# Fitting a nanobody to an MmcB-related protein

How can a binder cover a hydrophobic patch while accommodating the charged side chains and exposed backbone around it? This site on a DNA repair protein MmcB-related protein from Alphaproteobacteria poses that problem.

Target: MEQTDVMSLDDTASAANPRIDDAQALMRGAARLLWHMGFSAIPEFILPDGRRADLAALGRKGEIIIVEIKSGIADFRADSKWTNYAGYCDRLYFAVSERFPRDVIPDDAGLIIADGFGGAIIRESPVLTLAPARRKALTLRFARAAADRLMRVGEPGTDTSPASA

Starting nanobody: QVQLVETGGGLVQAGGSLRLSCATSGFTISTKYLGWYRQAPGKERELVASILSGGRPYYADSVKGRFTISRDNAKNTISLEMNSLKPDDTAVYYCNIQSISLDGGSNWGQGTQVTVSS

Folding the sequences together gives this model.
Amino acid sequence: MEQTDVMSLDDTASAANPRIDDAQALMRGAARLLWHMGFSAIPEFILPDGRRADLAALGRKGEIIIVEIKSGIADFRADSKWTNYAGYCDRLYFAVSERFPRDVIPDDAGLIIADGFGGAIIRESPVLTLAPARRKALTLRFARAAADRLMRVGEPGTDTSPASA
Amino acid sequence: QVQLVETGGGLVQAGGSLRLSCATSGFTISTKYLGWYRQAPGKERELVASILSGGRPYYADSVKGRFTISRDNAKNTISLEMNSLKPDDTAVYYCNIQSISLDGGSNWGQGTQVTVSS
């Protein structure tokens, strides 16, 4: 079965590890939600400071959205403050399952409830400050990352685990 | 022109039922996340229920088991069946397409008032 980097999901028998299944399902659901809202999303987007965003999405008017996937409390505790992403997007959301304890999610970030089939925004993200020069650089970085990944999908057997943009 | 018009609100006693309807036009209903939202006085608008093509609804915890969202593609409508109503369900109810926007957001209609008396 062919897999793409945009929806780089392994749907084989990983049901024995609920945290891995939850994260993959959350990723699919959040990406699907963003797609229906008119965004183009890619997973595992490398920011200019070297951090990896779980999902980054680009809107039709250049809106930049980051979604961080949290499948459990331990996963959330290991993460940096959301302010590490706030300088690189217009809105920041956490995506969690319906059963996730919502009270540990920062009040000043958006919240998505997702499963493997989609999601819902249950708390809007405030609009964050994104400098115009940084928006331009991020948009170019997004475009190049997406194009490079598309090229690799069309070239089977050329996998050289590079530091992708 | 995208239009969504809410109807079916009213006054009902606690424990009663209401059915809200949302007439849509100007888009393909099956390709959008549509939702029912509500706003009580002094509170922020909240998503109550949503539905996408494929029939997998989301419900807010406060209404789970009591409310049912449905879609009729032939009539271009979505509905919200509300049972076991509580005074805390009193609000103006709106339907809308779920969206993210930096420059104004969704165009909210006038909504339909639901009032639940104790």

All structures and outcomes here are computed predictions, untested by experiment. Numbering runs sequentially along each chain, without an antibody scheme.

Initially, the binder's CDR3 sets Ile100 against target Met37, Phe39, Tyr93 and Ile121, while CDR1 meets target His36 and CDR2 lies over the target's strands. Each step mutates the template, the best design so far, and mutations carry forward only when the variant outperforms it.

## 1. What do Y59R and L102Y do?

The variant underperforms the template in silico. Binder Leu102 originally rests against target Glu63, Asp90 and Arg91, while binder Tyr59 only grazes target Glu98. The variant cannot be placed reliably, so contacts do not reveal which mutation is responsible.

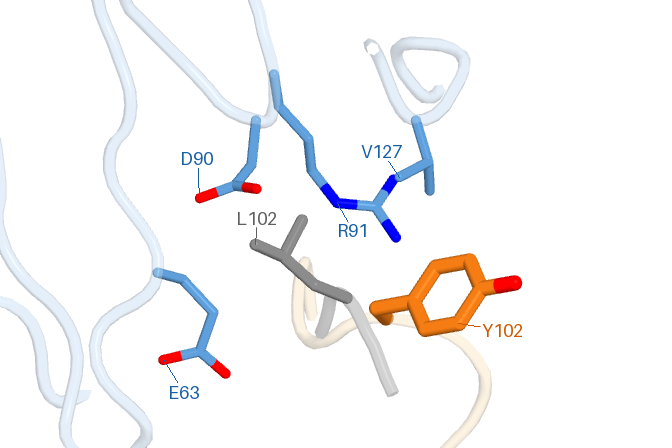
L102Y near target Glu63, Asp90 and Arg91, with the old side chain gray, the new one orange and target residues blue. Only one of the repeated predictions is pictured each time, with dashes for its possible hydrogen bonds; the discussion ignores those that don't recur across predictions.

## 2. How do Y33T and L52N fare?

They outperform the template by a wide margin in silico, and both carry forward. In CDR1, Tyr33 lies against target Leu33, His36 and Gly118; the smaller threonine instead hydrogen-bonds to the target's Gly119 backbone and touches Ala120. In CDR2, Asn52 brushes target Asp115, Gly118 and Gly119, where leucine has no lasting contact.

Binder Thr31 and Lys32 also gain contacts with target His36. Removing the bulky ring may let CDR1 settle closer, although the mutations' contributions cannot be separated.

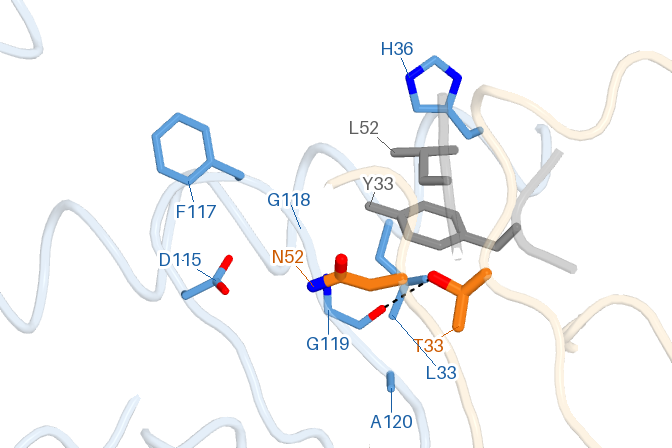
Y33T and L52N beside target His36, Asp115, Gly119 and Ala120.

## 3. What comes of I100L with S106D?

This pair underperforms badly in silico. Binder Leu100 keeps isoleucine's hydrophobic partners and adds a backbone hydrogen bond to target Arg91, while binder position 106 stays out of steady contact. However, CDR1 loses contacts with target His36 and Gly119, and binder Asp61 approaches the like charge of target Glu98. Altered branching at position 100 may shift the whole nanobody.

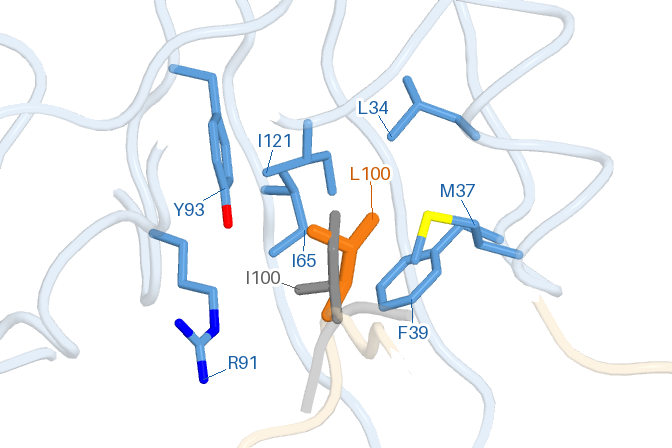
I100L among target Met37, Phe39, Tyr93 and Ile121.

## 4. What happens with N52Q and Q98L?

In silico, the variant falls far below the template. The template's Gln98, in CDR3, lies on target Ala120 and Ile121 and hydrogen-bonds to the latter's backbone. Leucine has no polar tip for such bonding, and glutamine at binder position 52 may need more room. With no dependable pose, both explanations remain guesses.

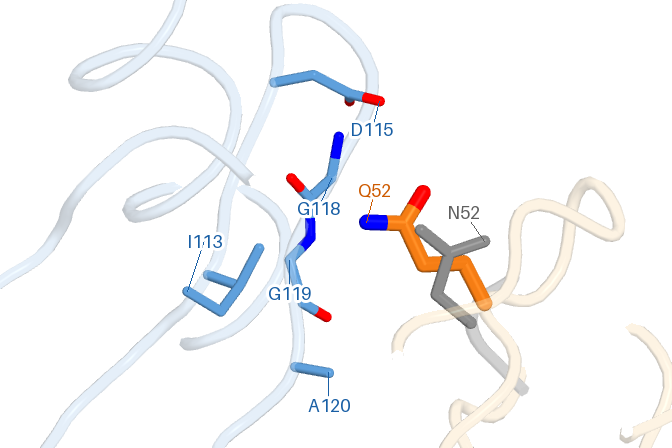
N52Q near target Asp115, Gly118 and Gly119.

## 5. How do Q98N and L102V compare?

The two shorter side chains underperform in silico. Binder Asn98 preserves glutamine's contacts, but Val102 only skims target Glu63 and Arg91, whereas leucine packs against both and Asp90. Lost reach is a plausible cause, despite a new backbone hydrogen bond from binder Ser101 to target Glu124.

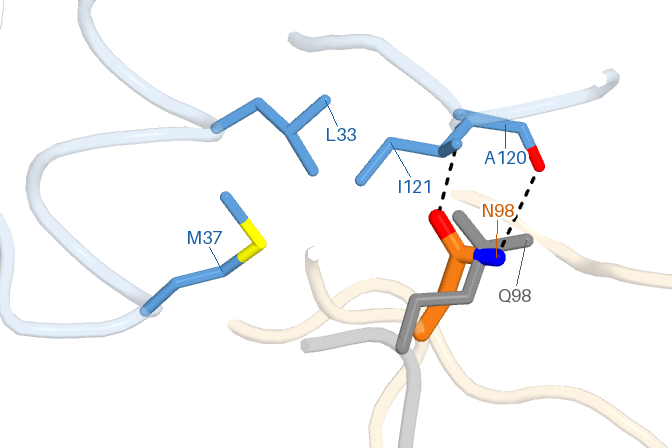
Q98N beside target Ala120 and Ile121.

## 6. What follows from Y58E and G104P?

The result underperforms severely in silico, with no trustworthy pose. Binder Tyr58, in CDR2, covers target Ile113 and Ile122 and hydrogen-bonds to target Arg102, so glutamate would put a charge on partly hydrophobic ground. Binder Gly104 has no steady contact, but proline could distort CDR3.

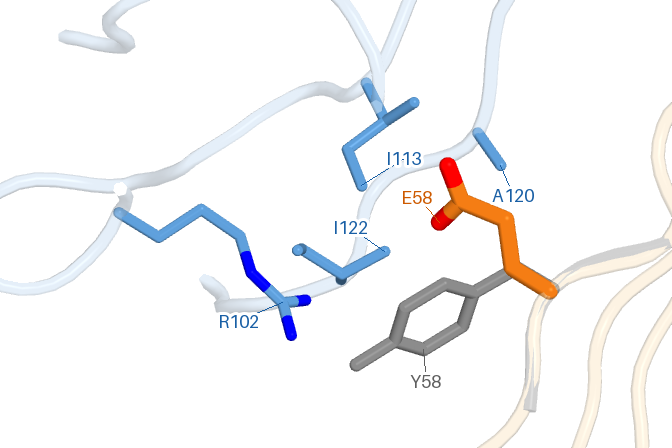
Y58E, laid onto the template's pose, near target Arg102, Ile113 and Ile122.

## 7. Where do S50P and Y58F lead?

Together they outperform the template in silico, and the variant replaces it. Binder Pro50 packs against target Ala120, which serine only grazes. Binder Phe58 gives up tyrosine's contacts with target Arg102, keeps Ile113 and Ile122, and adds Glu98 and Ala120. Better nonpolar packing by CDR2 may outweigh the losses, which include binder Asp61's salt bridge to target Arg102.

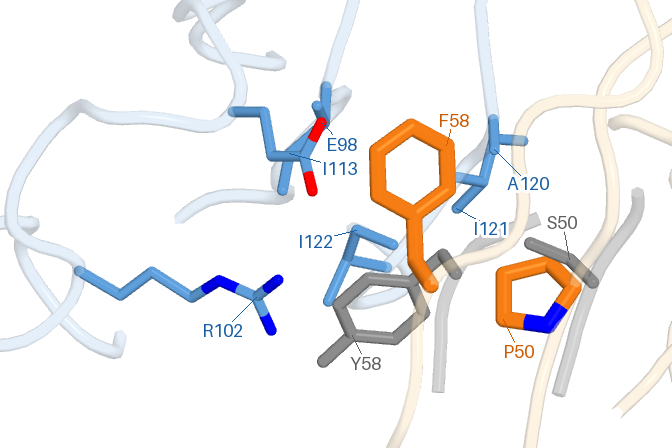
S50P and Y58F with target Glu98, Ile113, Ala120 and Ile122.

## 8. What is the effect of R56M and F58L?

This variant outperforms in silico and becomes the template. Binder Met56 packs against target Glu98 and Asp115, replacing arginine's salt bridges to them. Binder Leu58 retains target Glu98 and Ile113 but releases Ala120 and Ile122.

Meanwhile, binder Asn52 settles onto target Gly118, and binder Ser53 hydrogen-bonds to the target's Phe117 backbone. Exposed salt bridges often contribute little, so a better seated CDR2 may repay their loss.

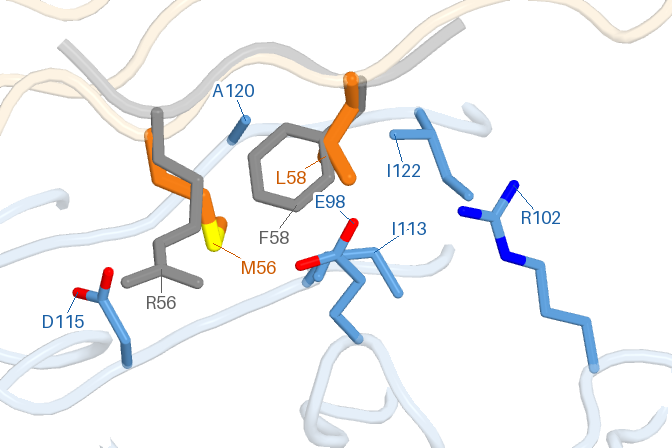
R56M and F58L near target Glu98, Ile113 and Asp115.

## 9. How does the design respond to S53N and G54F?

It underperforms sharply in silico. Binder Phe54 packs against target Phe117, which glycine hardly reaches, but binder Asn53 loses serine's bond to that residue's backbone. CDR1 also loses contacts with target His36 and Gly119. Despite new contacts elsewhere in CDR2, the added bulk may lever the neighbouring loop away.

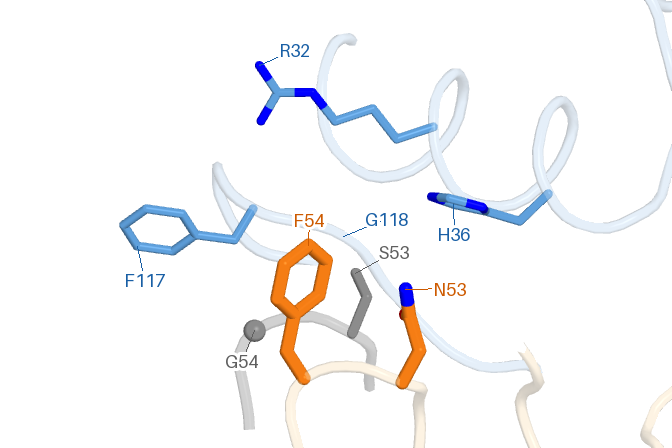
S53N and G54F beside target His36 and Phe117.

## 10. What about S53D and S101G?

These mutations greatly underperform the template in silico. Binder Asp53 trades the bond to the target's Phe117 backbone for a salt bridge with target Arg32. In CDR3, Gly101 loses serine's backbone bond to target Arg91, and binder Leu102 leaves target Asp90 and Arg91. Glycine's flexibility may loosen this loop.

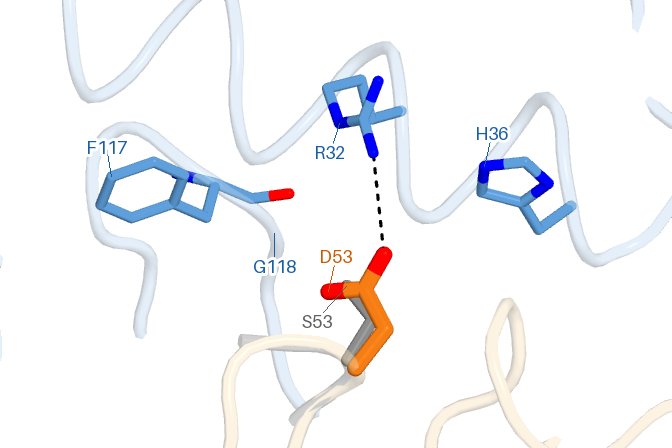
S53D near target Arg32 and Phe117.

## 11. What do N52S and L102Y bring?

The variant roughly ties in silico, so the template stays. Binder Ser52 keeps target Gly119 but lacks asparagine's contacts with Asp115 and Gly118, and binder Ser53 loses its bond to target Phe117. Binder Tyr102 retains target Glu63 and Asp90 while exchanging Arg91 for Val127. Tyrosine seems tolerable here, which casts some suspicion on Y59R in step 1.

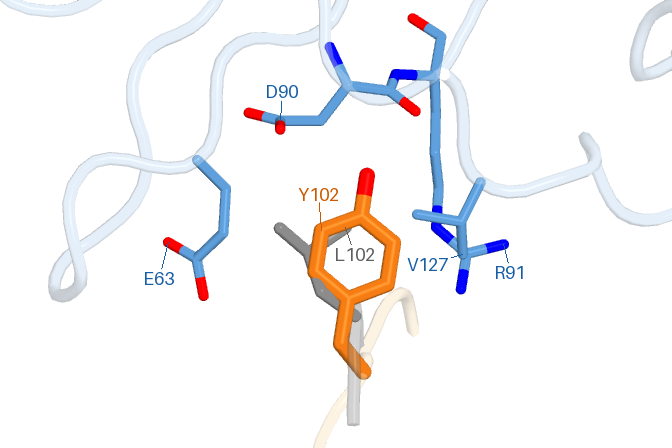
L102Y with target Glu63, Asp90, Arg91 and Val127.

## 12. How do G54D and L58T turn out?

They underperform heavily in silico, and no reliable pose emerges. Threonine would offer target Ile113 less hydrophobic surface than binder Leu58 does, while aspartate in place of binder Gly54 could strain the loop beside target Phe117. Neither idea can be checked against contacts.

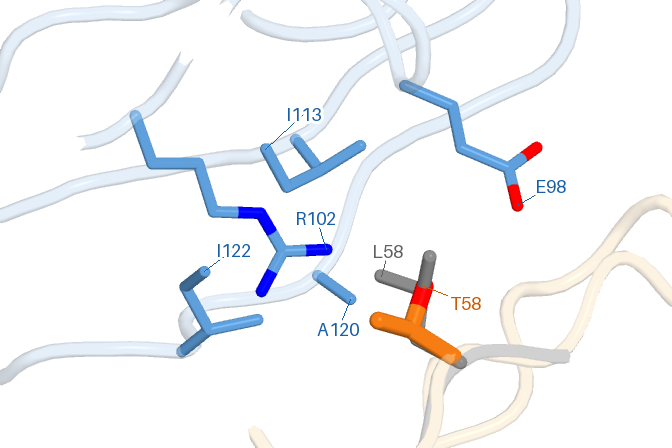
L58T, laid onto the template's pose, near target Glu98 and Ile113.

## 13. What results from T33S with I100L?

The template far outperforms this variant in silico. Binder Ser33 loses threonine's hold on target Gly119 and Ala120, and CDR1's contacts with target His36 disappear. Binder Leu100 again keeps its hydrophobic partners. The resemblance to step 3 suggests that leucine unsettles CDR1 from a distance, although neither step isolates it.

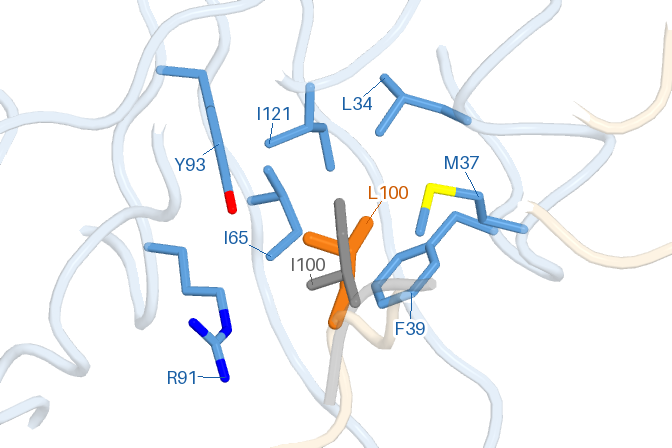
I100L against target Met37, Phe39, Tyr93 and Ile121.

## 14. How do M56Y and S101Y perform?

In silico, the pair underperforms by a large margin. Binder Tyr101 swaps serine's bond to target Arg91 for hydrogen bonds to target Met37, Gly38 and Arg60, plus packing against Phe39 and Glu63. Binder Tyr56 keeps target Glu98 but loses Asp115, and binder Asn52 leaves target Gly118. These mixed changes do not readily explain so large a drop.

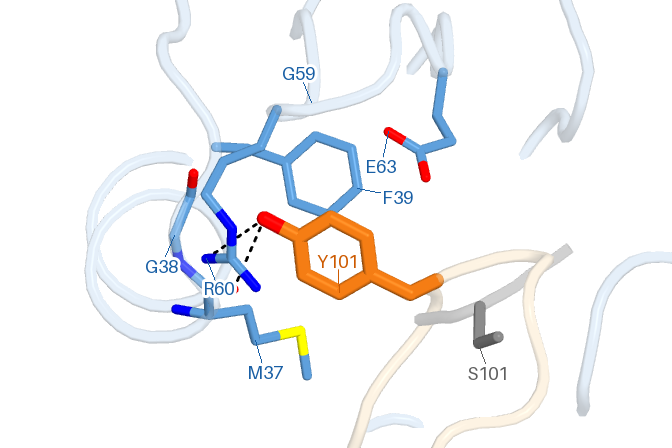
S101Y beside target Met37, Phe39, Arg60 and Glu63.

## 15. What do M56E and L102E change?

They make the design underperform markedly in silico, leaving no credible pose. In the template, Met56 touches target Glu98 and Asp115, and binder Leu102 touches target Glu63 and Asp90. Both new glutamates would therefore face acidic neighbours, making repulsion a likely explanation.

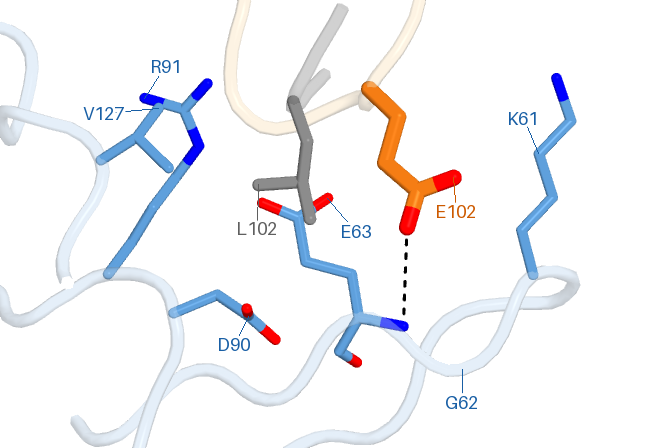
L102E near target Glu63, Asp90 and Arg91.

## Which design comes out ahead?

The template from step 8 is the best, far outperforming the start in silico with a confidently predicted interface. It carries Y33T, S50P, L52N, R56M and Y58L.

Final nanobody: QVQLVETGGGLVQAGGSLRLSCATSGFTISTKTLGWYRQAPGKERELVAPINSGGMPLYADSVKGRFTISRDNAKNTISLEMNSLKPDDTAVYYCNIQSISLDGGSNWGQGTQVTVSS

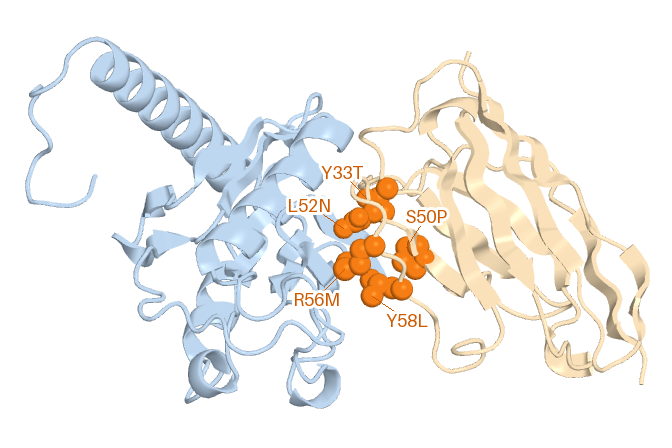
The final complex, with the target pale blue, the binder pale orange and the side chains that differ from the start as orange spheres.

## What does this target want from a binder?

Because mutations come in pairs, single-position preferences are inferences. In CDR3, the predictions favor β-branched Ile100 on the hydrophobic patch, polar Gln98 bonding to the target's Ile121 backbone, and small Ser101 beside target Arg91. Binder position 102 appears to need an uncharged side chain with at least leucine's reach.

Along the target's Asp115 to Ala120 stretch, they favor compact hydrogen-bonding residues: binder Thr33, Asn52 and Ser53. Nonpolar Pro50, Met56 and Leu58 complete CDR2's surface, with framework Leu47 on target Ile122.

The predictions disfavor added bulk at binder positions 53, 54 and 101, and new acidic residues, especially facing the target's carboxylates. They also favor keeping binder Thr31 and Lys32 against target His36: every variant that loses those contacts underperforms badly in silico, whatever it gains elsewhere.